# Designing a minibinder against a Streptomyces anti-sigma factor antagonist

The surface to be covered on this Streptomyces anti-sigma factor antagonist is built mostly from helices and loops, and it mixes hydrophobic side chains with charged ones. The binder is a helical protein of 73 residues.

Target sequence: MLEDHAEFGLRAEVRQERLVVAFWGELDILADEVLAAPLTRLARENHRDLVLDLRAVSFLDCGGLTLLCRARDGAQQRQVGVVLVVDNPFFRKILRLAGLADTFEITGDLESALTAGAEGSPV

Starting binder: MSKEERMKKRVGLMIRLVENKLEEMEEQGGSEKDIRELKKALDKLKNLQSYEEYEKEQNDILVVLWKHRLDIV

Folding the sequences together gives this model.
Amino acid sequence: MLEDHAEFGLRAEVRQERLVVAFWGELDILADEVLAAPLTRLARENHRDLVLDLRAVSFLDCGGLTLLCRARDGAQQRQVGVVLVVDNPFFRKILRLAGLADTFEITGDLESALTAGAEGSPV
Amino acid sequence: MSKEERMKKRVGLMIRLVENKLEEMEEQGGSEKDIRELKKALDKLKNLQSYEEYEKEQNDILVVLWKHRLDIV
């Protein structure tokens, strides 16, 4: 699924049994107004562990934090995991200041997120 | 859209959120300390003149808005 807007967007695809939602651009209060509905629909239809990839994001404020919380809430209701990919130290600081750093499992790269919690299950 | 135009739209939406929250708090008897804190944030938002000023103030404003869960879980 693709939401491609002028200043922001998201792409969602399944990789290695996880739903990867990659955001780009300016995740702000305007982005939340536009992306909240498609993101909520994605989360409600998803049965896989979720990866939220912020590496292509150039700006993050309360609107962007709200989007992340919407996805986290959806994952919690589905009892699936969520991992956040953040390689920008400013965004890690924002998450810490907002009290959200401990509410997400955070990795610095997508490959780590795709292997998080992937212990050898016989299934 | 220019950086200044995006900032103005962004700030405008934040102002509306804070004003709505203040209205709710005044109706429901919210704490005077929280009302003062939100009014200070509102004043800062209304007086921002540039994208550079917004970037400098972003962390302080973000902490206040997030503390009061403005449209956030």

All structures and outcomes here are computed, and none comes from an experiment. Each step makes one swap in the running best, initially the starting binder, which has no reliably modelled position on the target.

## Step 1

Problem: What does Q58K, which adds a positive charge to binder helix 3, do?

Solution: It ranks lower and is dropped. Neither version docks convincingly, so contacts offer no explanation.

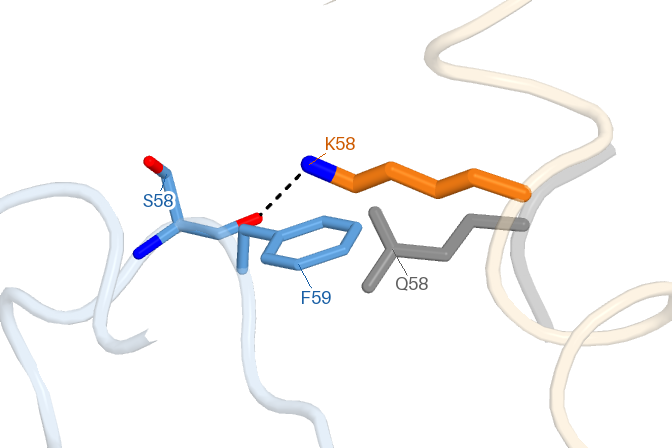
Q58K near target S58 and F59, with the old side chain in gray, the new one in orange and target residues in blue. Dashes in these pictures mark polar contacts in a single prediction; a bond that most other predictions lack is treated as absent in the text.

## Step 2

Problem: How does R6K, exchanging one basic side chain for another in helix 1, fare?

Solution: It scores below the starting binder. The charge is preserved, but the placement remains too uncertain to interpret.

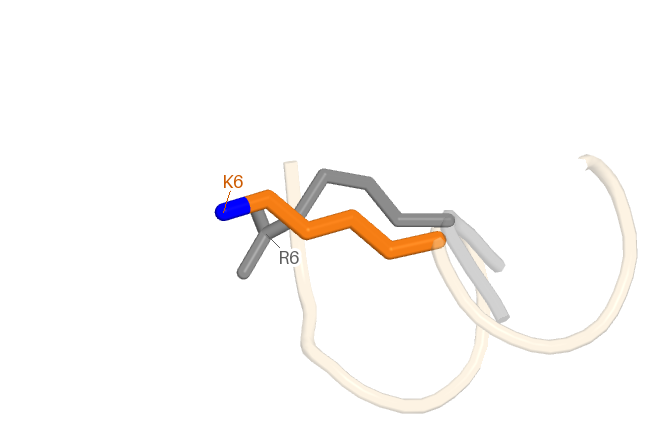
R6K, with no target residue close enough to draw.

## Step 3

Problem: What follows when K9N removes a charge from helix 1?

Solution: The swap is predicted to be deleterious. Asparagine generally suits helices less than lysine does, though no dependable model points to a cause.

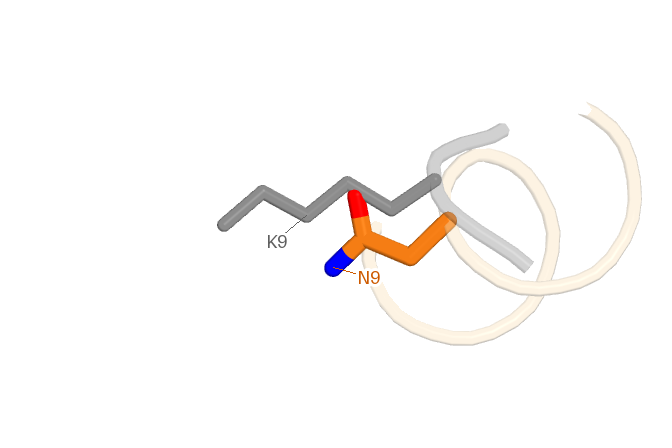
K9N, with no target residue within drawing range.

## Step 4

Problem: R10S puts a small polar residue in helix 1. What is the effect?

Solution: Predicted affinity decreases. Serine lacks arginine's reach and charge, but the docking is too doubtful to identify any lost partner.

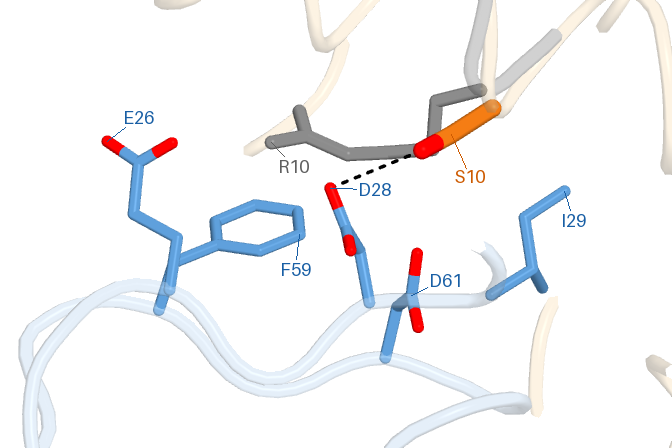
R10S with target E26, D28, I29, F59 and D61.

## Step 5

Problem: How does M1Y, an aromatic at the binder's N-terminus, compare?

Solution: It ranks lower, again without a trustworthy placement to explain why. The starting binder remains the running best.

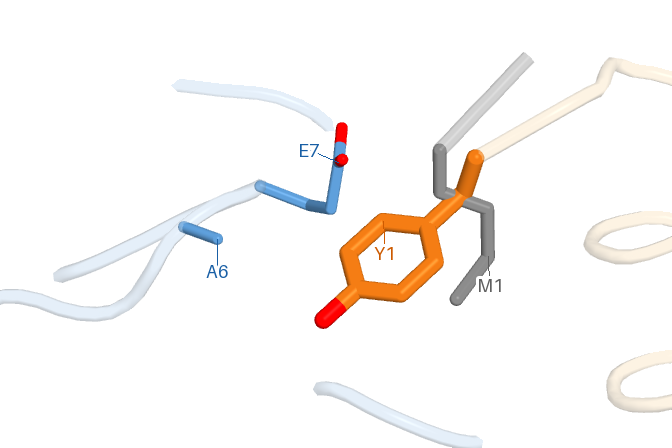
M1Y beside target A6 and E7.

## Step 6

Problem: W66A cuts a large ring in helix 3 down to a methyl group. What happens?

Solution: Predicted affinity increases, and this becomes the running best. The binder now settles into a credible position, with its A66 against target I94. Tryptophan may have been too bulky to let the helix sit on this hydrophobic patch.

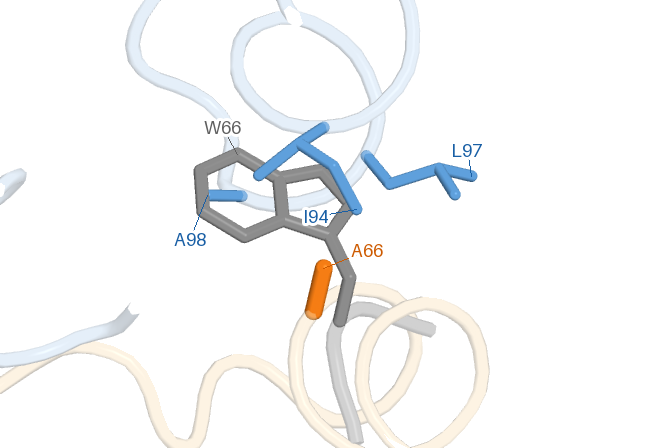
W66A with target I94, L97 and A98.

## Step 7

Problem: What does N59A, also in helix 3, do?

Solution: It scores far below the running best. Binder N59 rests on target F90, and with alanine the whole placement becomes unreliable. The amide lying against the aromatic ring may help seat the helix.

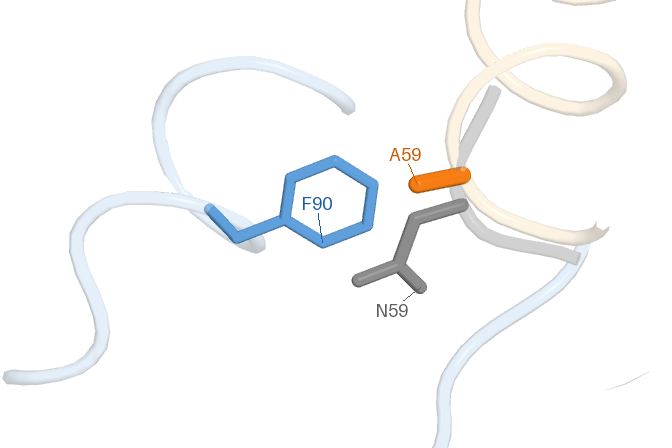
N59A overlaid on the earlier design's pose, beside target F90.

## Step 8

Problem: How does R10N, replacing arginine with a short neutral amide in helix 1, fare?

Solution: It is predicted to diminish binding sharply. Binder R10 forms salt bridges with target E26 and D28 and lies against D28 and F59. The asparagine version has no dependable docking, suggesting that this charge pairing anchors the binder.

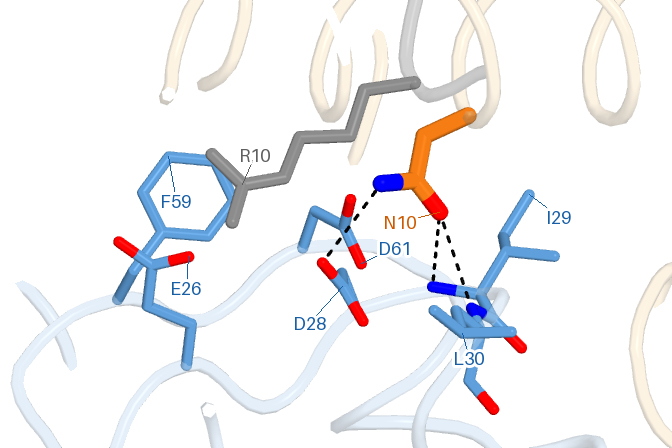
R10N with target E26, D28, I29, L30, F59 and D61.

## Step 9

Problem: A66V adds a little hydrophobic bulk to helix 3. What results?

Solution: It ranks lower, so alanine stays. Valine extends the contact from target I94 to C62, L65, L97 and A98, and binder I72 reaches target C62. The extra contacts do not explain the decline. Since tryptophan also does worse than alanine, space here may be tight.

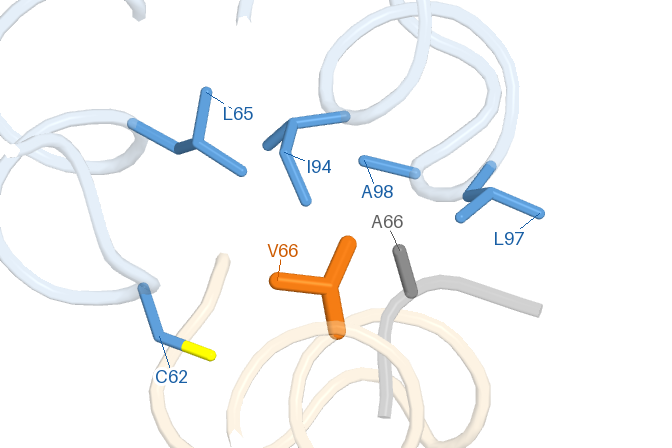
A66V among target C62, L65, I94, L97 and A98.

## Step 10

Problem: What is the effect of making a helix 1 residue polar with L17N?

Solution: The swap is predicted to be neutral and is not kept. Leucine grazes target C62, whereas asparagine grazes I29, and binder R6 gains contact with target L30. Position 17 appears peripheral at this stage.

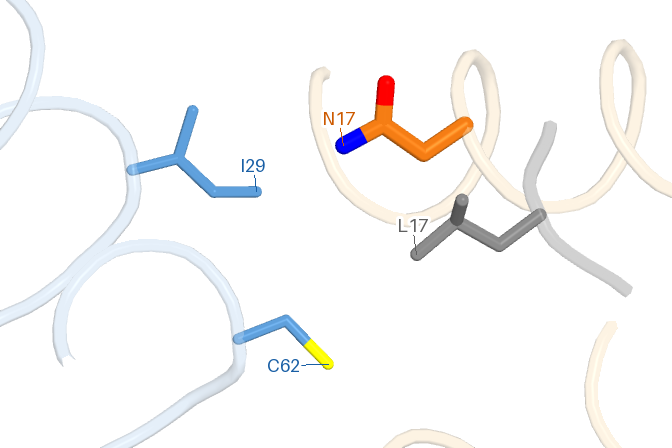
L17N near target I29 and C62.

## Step 11

Problem: L70K places a charge in the binder's C-terminal loop. How does it compare?

Solution: It ranks about level and is not adopted. A faint contact with target C62 disappears, and the lysine finds no lasting partner. Binder R6, M14 and K67 meet target L30, I29 and L97, respectively, without net benefit.

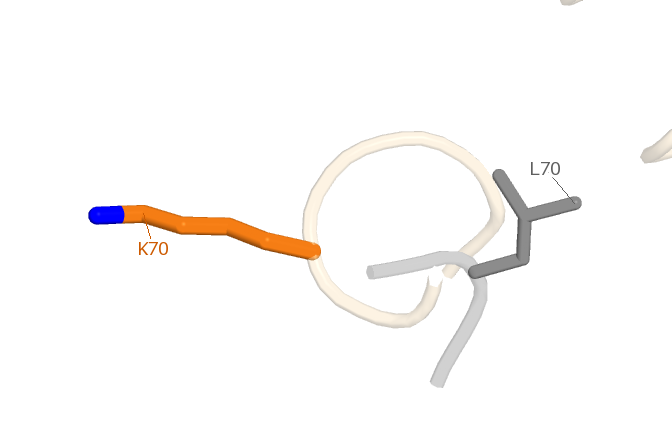
L70K, with no target residue near enough to show.

## Step 12

Problem: What happens when D71G removes a side chain from the same loop?

Solution: Predicted affinity increases greatly, giving a new running best. Aspartate lies against hydrophobic target L65, while glycine only brushes C62 and T66. Binder I72 now contacts target C62, and the backbone of binder V73 hydrogen-bonds to target T66. Glycine probably spares a charge an oily environment and lets the tail bend into place.

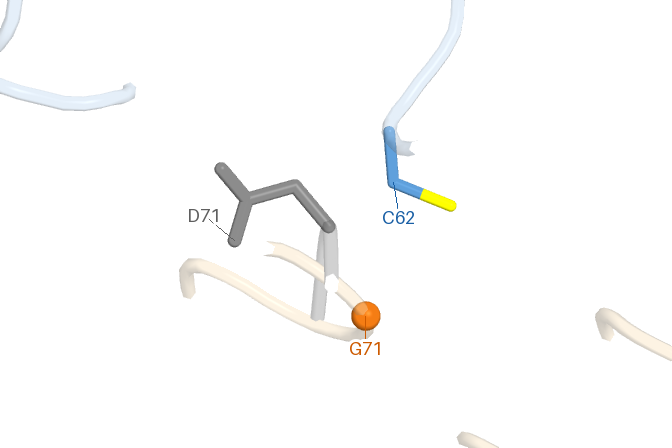
D71G beside target C62.

## Step 13

Problem: How does L70F, an aromatic in this loop, fare?

Solution: It scores far below the running best. Like leucine, phenylalanine hardly reaches target C62. Binder K67 gains contact with target L97, but binder V73 loses its hydrogen bond to target T66. The rigid ring may disturb the tail's fit in a way that flexible lysine, tried before D71G, need not.

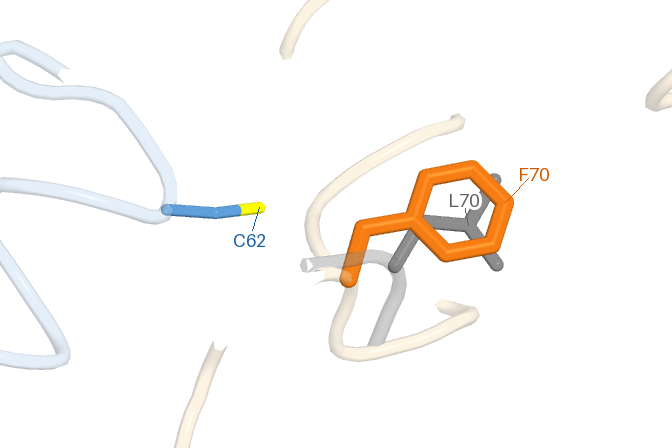
L70F beside target C62.

## Step 14

Problem: What does R10N do now that the binder carries W66A/D71G?

Solution: It is predicted to be deleterious. Asparagine touches and hydrogen-bonds to target D28, but the salt bridges to E26 and D28 and the contact with F59 are gone. A neutral hydrogen bond seems a poor substitute for charge pairing.

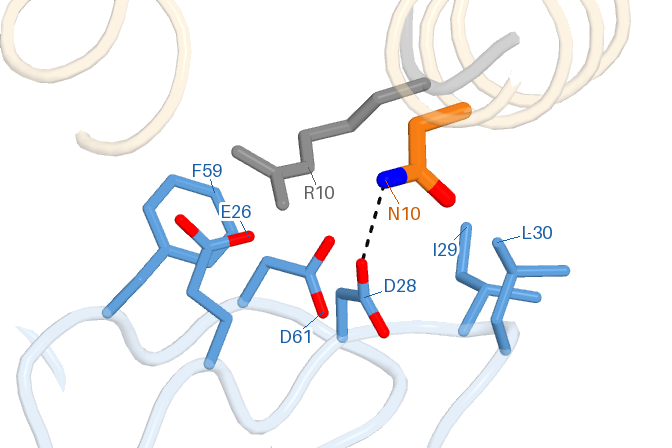
R10N near target E26, D28, I29, L30, F59 and D61.

## Step 15

Problem: M1W puts a large aromatic at the N-terminus. What follows?

Solution: It is predicted to boost binding and becomes the running best. Methionine skims target E7, whereas tryptophan lies on L30, a suitable hydrophobic partner. Binder L13 and L17 gain target C62, and binder L62 trades target F59 for I94. Binder R6 and V63 lose target F8 and L97, respectively.

The benefit may come from this wider resettling as well as from the ring. Tyrosine ranks lower in step 1's undocked starting background, so aromatic character alone is no guarantee.

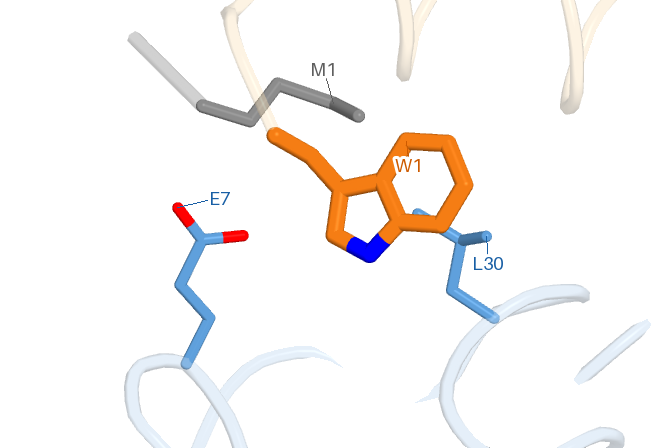
M1W with target E7 and L30.

## Step 16

Problem: What is the effect of E57T, a neutral, branched residue in helix 3?

Solution: Predicted affinity decreases steeply. Neither side chain keeps contact with the target, yet the binder shifts. Its L13 and L17 leave target C62, and its Q58 leaves target F59. Instead, binder M14 meets target C62, while binder Y54 touches target F59 and hydrogen-bonds to D61. The effect is presumably indirect, perhaps because threonine is a weaker helix former than glutamate.

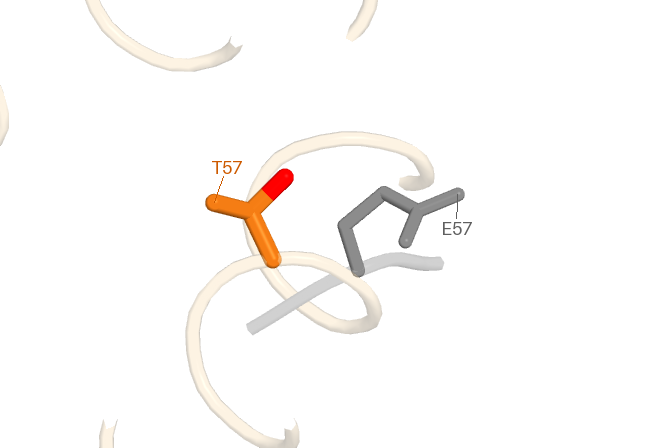
E57T, with no target residue close enough to draw.

## Step 17

Problem: How does R10N fare in the M1W/W66A/D71G background?

Solution: It ranks far lower. Asparagine touches target D28 and I29, hydrogen-bonding to D28 and the I29 backbone, but gives up the salt bridges and F59. Binder K9 loses target L30, and binder L13 and L17 lose target C62. Binder R6, L62 and V63 regain target F8, F59 and L97, respectively, which does not compensate. Arginine's length and charge again appear to matter.

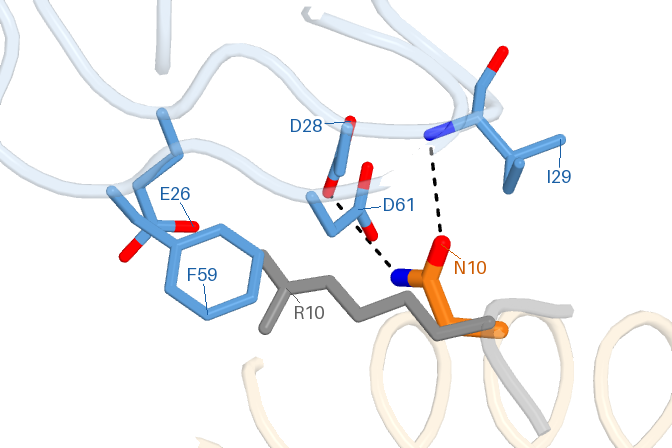
R10N with target E26, D28, I29, F59 and D61.

## The resulting design

The best design overall is M1W/W66A/D71G, which ranks far higher than the start and has a confidently predicted interface.

Final binder: WSKEERMKKRVGLMIRLVENKLEEMEEQGGSEKDIRELKKALDKLKNLQSYEEYEKEQNDILVVLAKHRLGIV

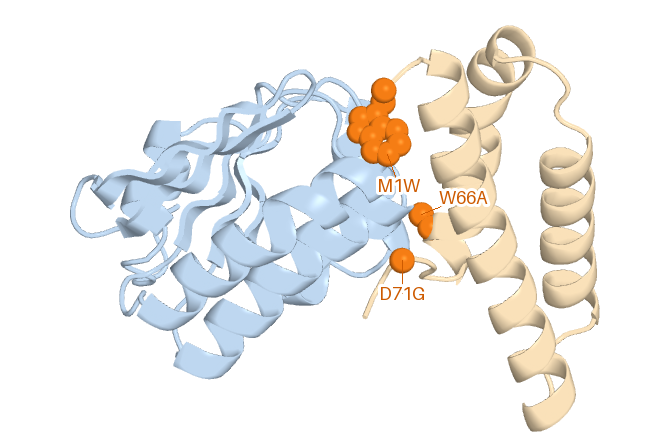
The final complex, with the target in pale blue, the binder in pale orange and the side chains that differ from the start as orange spheres.

## What this target wants from a binder

At the acidic patch, the predictions favor long, positive side chains. Binder R10 pairs with target E26 and D28, and binder R6 with E7, E26 and D28. Nearby, they favor tryptophan at binder position 1, against target L30, while binder L13 and L17 cover target C62.

Along helix 3, the models favor a close fit to the hydrophobic patch: binder N59 on target F90, binder L62 and V63 over target F90, K93 and I94, and a small alanine at binder position 66 against target I94.

In the tail, they favor glycine at binder position 71, whose backbone hydrogen-bonds to target T66 in the final model. Binder I72 lies among target L65, C69, A98 and L100, and binder V73 on target T66 and C69.

The predictions argue against short neutral residues at binder position 10, alanine at 59, bulk at 66, phenylalanine at 70 and aspartate at 71. They also disfavor threonine at 57, even though that position makes no steady contact with the target.